Fitting an antibody to the loops of a zinc finger

A site made mostly of loops poses an awkward chemical problem. Exposed backbone and polar side chains, already well served by water, sit among aromatic and other greasy groups, and a binder has to suit them all at once. Here the site belongs to a zinc finger CHC2-type domain-containing protein from Paraburkholderia, and the binder is an antibody Fv. Every structure and binding effect described is computed, not measured.

Target sequence: MPSDIIAVVSQFVSLQQGLRAYWGRCPFHDERGMTHFSVNPATQRFYCFGCGRGGGVDDFLRYIEERGKQR

Starting design: VH: EVKLLESGGGLVQPGGSQKLSCAASGFTFSNYYMSWVRQAPGKGLEWIGEIDLKGTTTNYTPSLKDKFIISRDNAKNTLYLQMSKVRSEDTALYYCARINPESSDYWGQGTTLTVSS VL: DIVMTQAAFSNPVTLGTSASISCRSSKSLVLIPGLTMLYWYLQKPGQSPQLLIYQGSYRFSGVPDRFSSSGSGTDFTLRISRVEAEDVGVYYCAQGLKYPITFGGGTKLEIK

Modelled complex:
Amino acid sequence: MPSDIIAVVSQFVSLQQGLRAYWGRCPFHDERGMTHFSVNPATQRFYCFGCGRGGGVDDFLRYIEERGKQR
Amino acid sequence: EVKLLESGGGLVQPGGSQKLSCAASGFTFSNYYMSWVRQAPGKGLEWIGEIDLKGTTTNYTPSLKDKFIISRDNAKNTLYLQMSKVRSEDTALYYCARINPESSDYWGQGTTLTVSS
Amino acid sequence: DIVMTQAAFSNPVTLGTSASISCRSSKSLVLIPGLTMLYWYLQKPGQSPQLLIYQGSYRFSGVPDRFSSSGSGTDFTLRISRVEAEDVGVYYCAQGLKYPITFGGGTKLEIK
Repeated sequence: MPSDIIAVVSQFVSLQQGLRAYWGRCPFHDERGMTHFSVNPATQRFYCFGCGRGGGVDDFLRYIEERGKQR
Repeated sequence: EVKLLESGGGLVQPGGSQKLSCAASGFTFSNYYMSWVRQAPGKGLEWIGEIDLKGTTTNYTPSLKDKFIISRDNAKNTLYLQMSKVRSEDTALYYCARINPESSDYWGQGTTLTVSS
Repeated sequence: DIVMTQAAFSNPVTLGTSASISCRSSKSLVLIPGLTMLYWYLQKPGQSPQLLIYQGSYRFSGVPDRFSSSGSGTDFTLRISRVEAEDVGVYYCAQGLKYPITFGGGTKLEIK
């Protein structure tokens, strides 16, 4: 089921709606950065302003898998 | 129209406990992080903490972490602040707020907690 | 914690002239080039705070264009052109870069 990026990311990250993007805490790094993880529904891409990771749904799922193996 | 209405303030003795409530309306409450901010009489603003959409994760100002617990009930559109072991320096006007990176546009009128010394 | 510093009072201003309010942070608020996690609030007498400027220089919806913010990564100025009576209140800067969110002590704008 190829998915809207908001639907996929929301399973892992609490996303709140902003003016143009959704915002939450980055699931890939553990620093005291605030809700600097963004997901753009129009472009179907995420970006973390804290750690610099970004991409589409497939990239997001890959990063989630990588974080899970390190835990 | 977005509205945030705090309640539950009043006079409390030192060492006591108090639970503040914030009733939200005019927006989908469960889609937003929520925050508490306080303002002591004649003083500036102090952020207390925030809670995520489902109440799974909270963040607090470190000095307040062991005294205050933020929670929410999305079925009742209500945000809570549980305070314990209050001291005179906890006397303040307590605001409920919806704050996010692009639009921090809604604050309640606040509810006053007075801790007698 | 990031400390935000403001003077408690601005110089009193005449209606229709410009005012400037300064804020300094203990650390750079630049998240990336072009994105600074600085916010400005106005608290009018007897009211709750209201957002004026977010993310460095963006005016919040409904805020007149006579409000503007400029600065470097640690030194910021809110400028109010053509000051009006309804601009009276206390102006707070805040940072949204790192937990905990911190506010400056507030600067009271006074009219001559």

Binder residues carry the label VH or VL, and unlabelled residues are the target's. Numbering is sequential along each chain and follows no antibody scheme. Each step makes its swaps on the best design so far and is compared with it.

What happens with VH E102I + VL L97V? The glutamate hydrogen bonds to W23 and the backbone of L19, R20 and A21, while the leucine only grazes G33, M34 and H36.

Prediction: The ranking hardly moves, and the start is retained. The antibody adopts another pose, with VH I102 against F49, so the tie says little about the glutamate's worth in the original one.

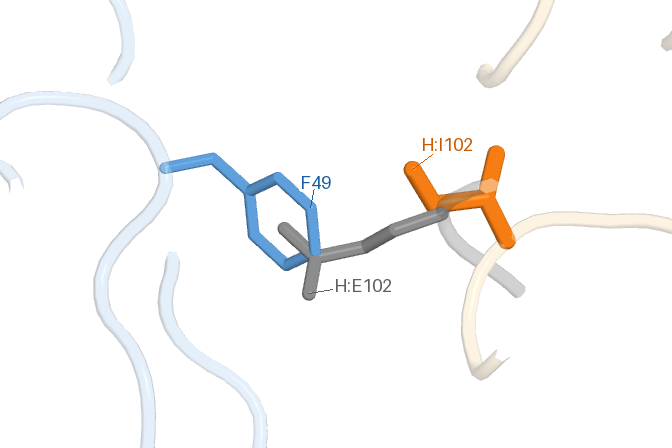
VH E102I near target F49, with the old binder overlaid on the new pose, the old side chain gray, the new one orange and target residues blue. Throughout, dashed lines are the polar contacts of just the one model drawn; the text counts only contacts that most of the models share.

What about VH E102T alone, which puts a short polar side chain in place of that glutamate?

Prediction: Binding is expected to stay about the same, and the swap is set aside. The pose changes again, with the threonine lying on W23 and F49.

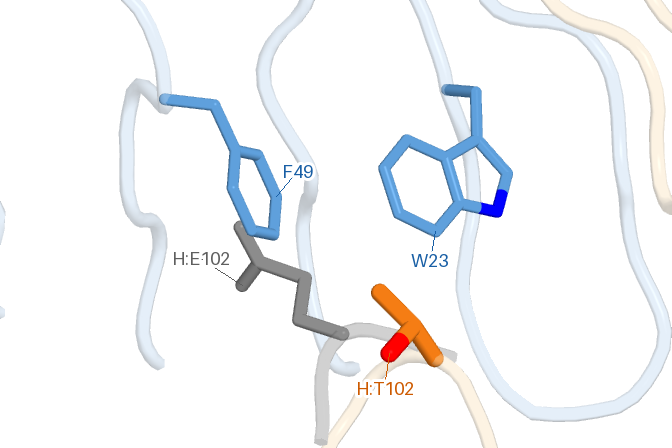
VH E102T with target W23 and F49, the old binder overlaid on the new pose.

How does VH I99N + VL K98E fare? The isoleucine just brushes Q16, and the lysine brushes R32 and M34.

Prediction: The pair ranks worse and yields no reliable pose. Such faint contacts do not explain the loss.

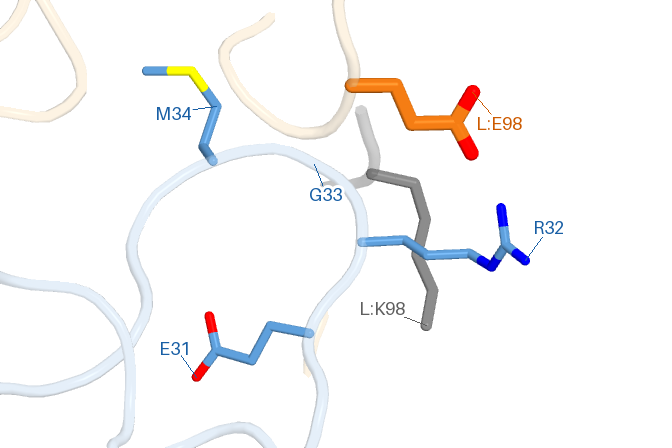
VL K98E beside target E31, R32, G33 and M34.

What does VH N100F + VH E102D do? The asparagine rests on Q16 and bonds to the Q17 backbone, and the glutamate holds the loop from L19 to A21.

Prediction: This step is predicted to weaken binding, and the pose becomes uncertain. Phenylalanine has no side-chain hydrogen bond to offer, and aspartate may reach too short, so either could be responsible.

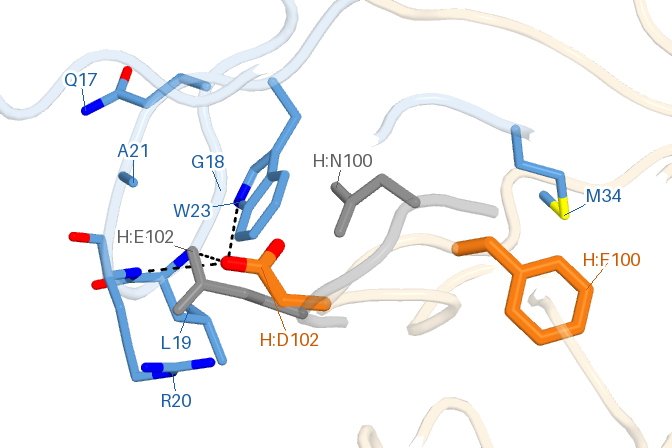
VH N100F + VH E102D with target Q17 through A21, W23 and M34.

What comes of VL I32F + VL G96L? The isoleucine lies against F49, and the glycine's backbone hydrogen bonds to H36.

Prediction: The pair ranks better, and both swaps are carried forward. VL F32 touches Y47 as well as F49, while VL L96 keeps the H36 bond and covers M34. Backbone bonds form from VL L97 to M34 and from VH N31 to Q17, though VL Y99 loses its bond to R25. Burying more greasy surface probably helps, but the credit cannot be divided.

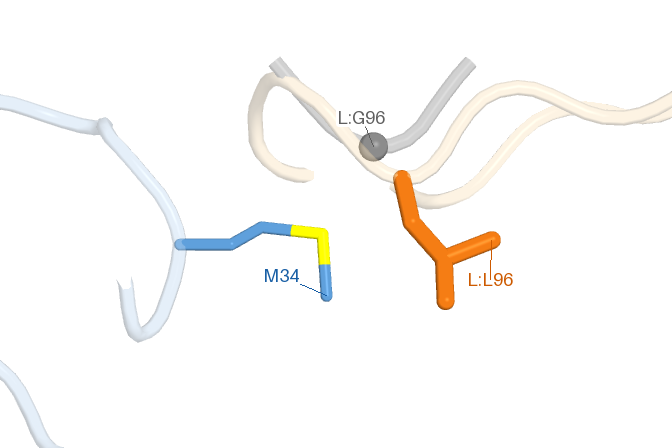
VL G96L next to target M34.

Where does VH Y32L + VH I99N lead? The tyrosine leans on Q17, and the isoleucine scarcely reaches Q16.

Prediction: The design ranks about level, so neither swap is kept. In an altered pose, VH N99 meets R20 and VH L32 finds no lasting partner.

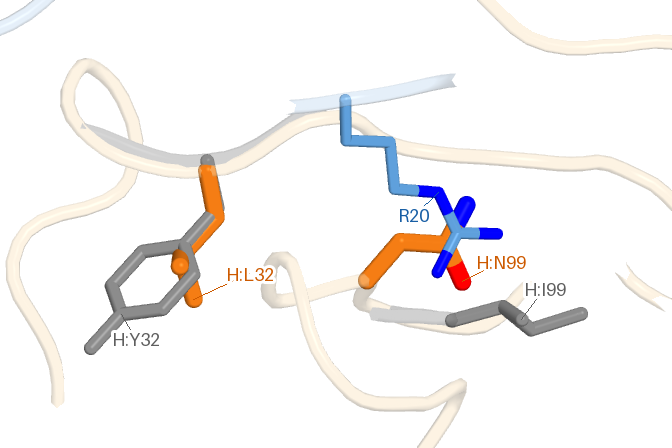
VH Y32L + VH I99N with target R20, the old binder overlaid on the new pose.

What is the effect of VL L97I + VL K98P? The leucine's backbone bonds to M34 and H36, and the lysine skims R32, G33 and M34.

Prediction: The swaps are predicted to impair binding severely, and no dependable pose emerges. Proline restricts the backbone and may distort the bonded stretch next door, though it is not tested alone.

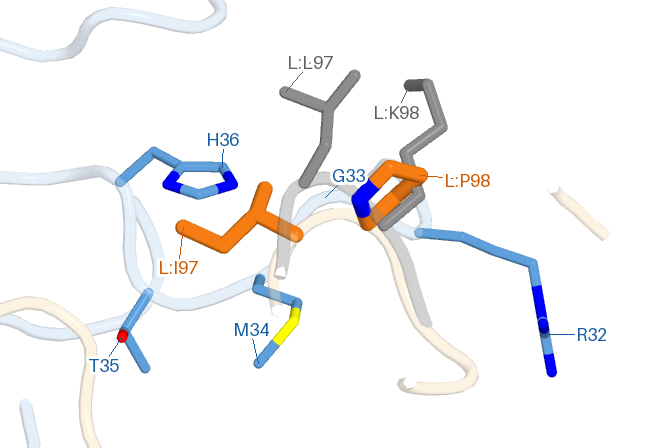
VL L97I + VL K98P overlaid on the earlier pose, with target R32 through H36.

What if VH D52G removes a side chain that sits against S14?

Prediction: It ranks worse, with no settled pose. The lost contact or a floppier binder loop could account for that.

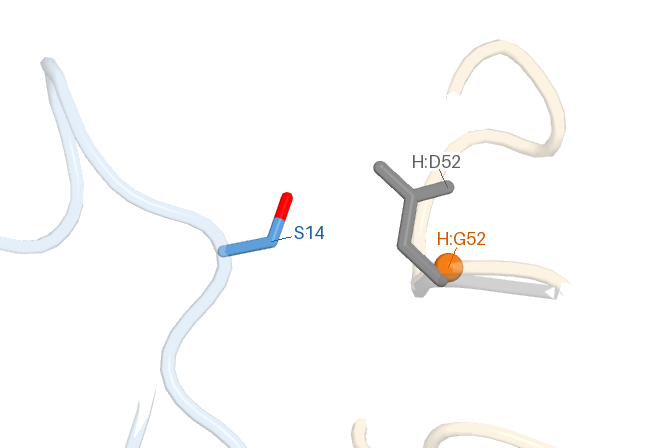
VH D52G overlaid on the earlier pose, beside target S14.

How about VH Y33W + VH E102N? The tyrosine bonds to the S14 backbone and touches Q16 and T35. The glutamate bonds to W23 and the backbone of L19 and A21.

Prediction: Weaker binding is predicted, and the antibody cannot be placed with confidence. Both swaps alter hydrogen-bonding groups, so either may be the cause.

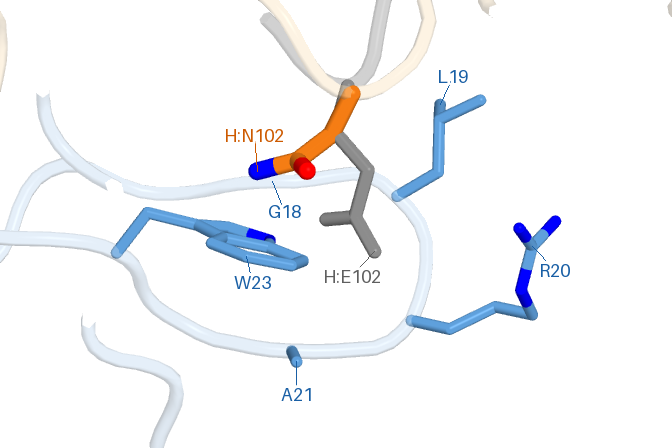
VH E102N overlaid on the earlier pose, with target G18 through A21 and W23.

What does VL F32H + VL L97V bring? The phenylalanine lies on Y47 and F49, and the leucine holds M34 and H36 through its backbone.

Prediction: This step is predicted to improve binding and becomes the best design so far. Both new residues keep those contacts. Elsewhere VH P101 regains a contact with W23 and VL M37 leaves H36, small shifts that do not clearly explain the gain.

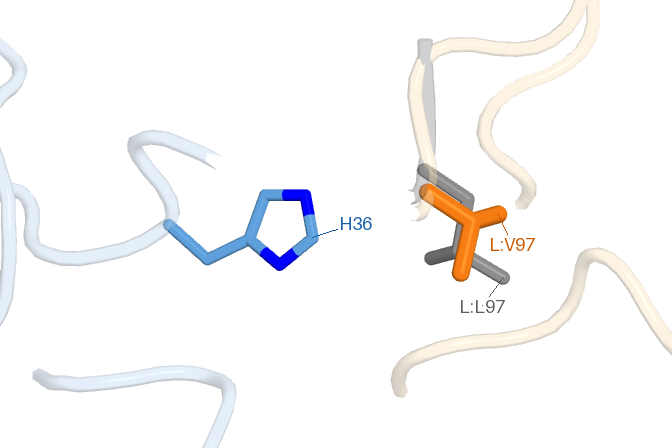
VL L97V beside target H36.

What happens when VL I101G removes a side chain resting on M34?

Prediction: The design ranks far worse. Glycine hardly reaches M34, and VH N31 loses its bonds to Q17. The isoleucine probably forms part of a hydrophobic seat for the methionine.

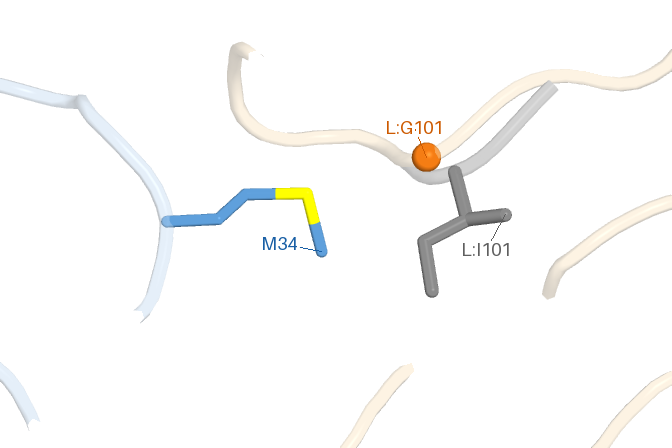
VL I101G next to target M34.

How does VH L53I + VL H32L compare? The leucine touches S14, L15 and Q16, and the histidine touches Y47 and F49.

Prediction: The pair is predicted to weaken binding. VH I53 lets go of S14 and VL L32 of Y47, although VH D52 gains a bond to S14. A ring at VL 32 seems better able to span both aromatics, but either swap could carry the cost.

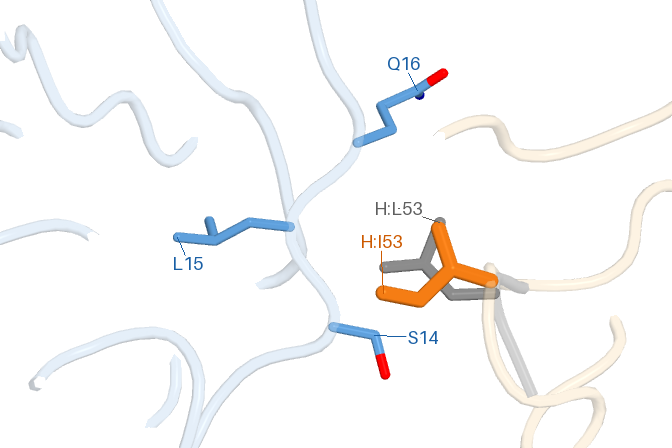
VH L53I with target S14, L15 and Q16.

What about VL P33A, at a proline with no lasting target contact?

Prediction: It ranks far better and is carried forward. The alanine nestles against Y47 and F49, and VL H32 gains a backbone-to-backbone bond with F49. Further off, the VH Y33 backbone bonds to Q16 and VH S103 meets L19. Removing the rigid proline likely lets the loop settle closer to the target.

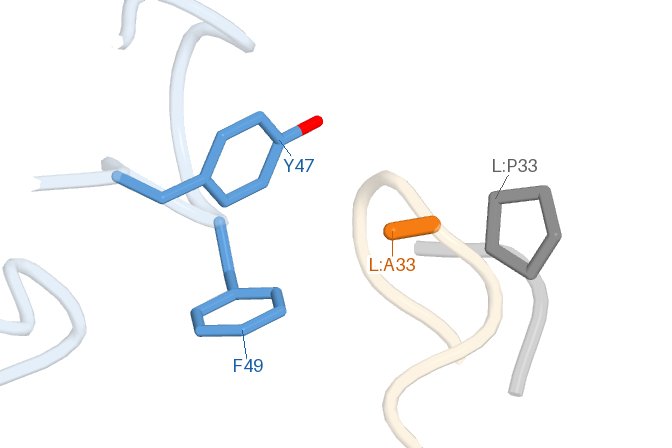
VL P33A with target Y47 and F49, the old binder overlaid on the new pose.

What does VH E102Q change? The glutamate now touches G18, L19, R20 and W23, bonding to W23 and the backbone from L19 to A21.

Prediction: The swap is predicted to impair binding. Glutamine keeps the same hydrogen-bond partners and loses only the G18 contact, which suggests that a charged carboxylate suits this cluster of donors better than a neutral amide.

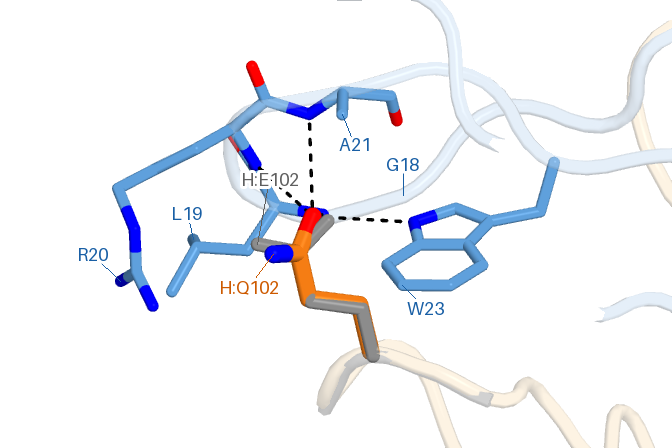
VH E102Q among target G18 through A21 and W23.

And VH E102S, which replaces that same loop-holding glutamate with serine?

Prediction: This one ranks far worse. Serine keeps a bond to the L19 backbone and touches W23, but the bonds to R20, A21 and W23 vanish. It is probably too short for this pose. The earlier ties with isoleucine and threonine came in other poses, against the starting design.

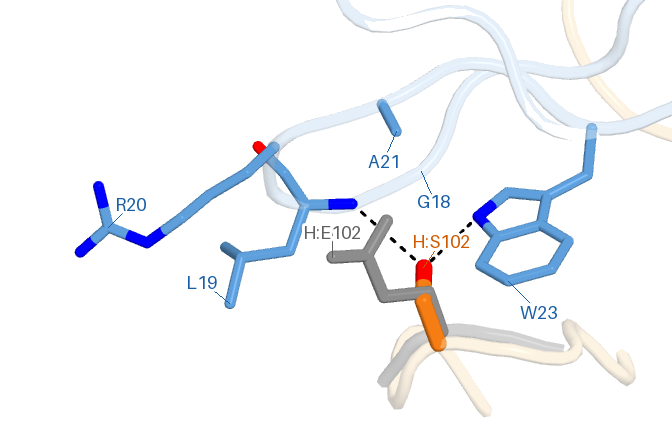
VH E102S among target G18 through A21 and W23.

What follows from VH L53M + VL Y99N? The leucine sits on S14 and Q16, and the tyrosine covers G33 and M34.

Prediction: Much weaker binding is expected. Methionine adds a contact with L15, while asparagine bonds to the R32 backbone but leaves G33. VH N31 and VH Y33 lose bonds to Q17 and S14, respectively. The missing ring may matter, as may a disturbance around VH 53.

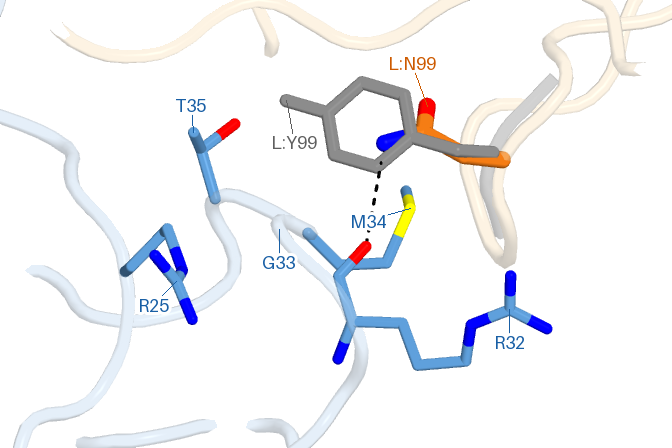
VL Y99N with target R25 and R32 through T35.

How does VH L53Y fare alone, replacing the leucine that touches S14 and Q16?

Prediction: It is predicted to weaken binding greatly. Tyrosine trades Q16 for L15, and although VH D52 gains a bond to S14, VH Y33 loses its backbone bond to Q16. The bulkier ring may nudge its neighbours out of place.

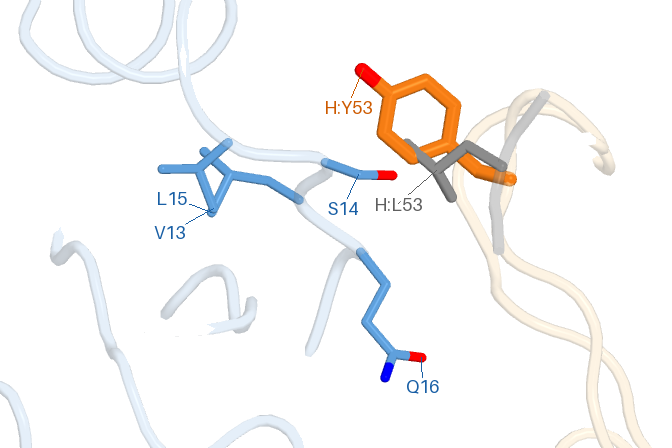
VH L53Y beside target V13 through Q16.

The best design overall carries VL I32H + VL P33A + VL G96L + VL L97V, with VH unchanged. It ranks far better than the start, and its interface is modelled with confidence.

Final design: VH: EVKLLESGGGLVQPGGSQKLSCAASGFTFSNYYMSWVRQAPGKGLEWIGEIDLKGTTTNYTPSLKDKFIISRDNAKNTLYLQMSKVRSEDTALYYCARINPESSDYWGQGTTLTVSS VL: DIVMTQAAFSNPVTLGTSASISCRSSKSLVLHAGLTMLYWYLQKPGQSPQLLIYQGSYRFSGVPDRFSSSGSGTDFTLRISRVEAEDVGVYYCAQLVKYPITFGGGTKLEIK

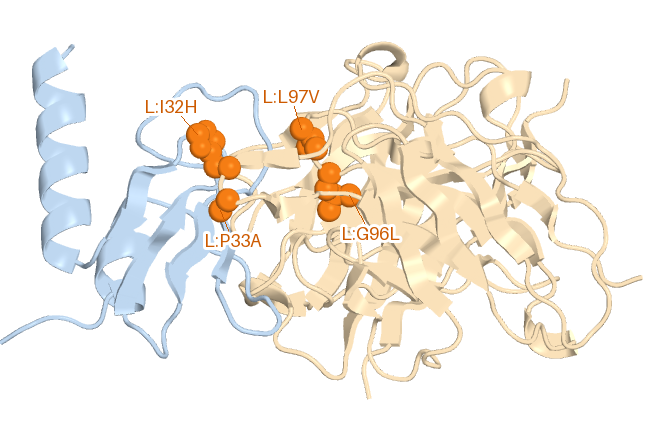
The final complex, with the target pale blue, the binder pale orange and the side chains that differ from the start as orange spheres.

On the polar side of this site, the predictions favor glutamate at VH 102, long and charged enough to engage W23 and the backbone from L19 to A21. VH N31, VH Y32, VH Y33 and VH N100 supply hydrogen bonds along S14 to Q17, with aspartate preferred to glycine at VH 52 and leucine preferred at VH 53.

On the greasy side, they favor a ring such as histidine at VL 32 and a small alanine at VL 33 against Y47 and F49, flanked by VL L31 and VL L35. Target M34 is best surrounded by VL L96, VL Y99 and VL I101, while the backbone at VL 96 and VL 97 bonds to the stretch from M34 to H36.

In this pose, the predictions argue against shortening or neutralizing VH E102, placing tyrosine at VH 53, stripping VL 101 to glycine and keeping proline at VL 33. Proline at VL 98 is also suspect, though that evidence comes only from a paired swap.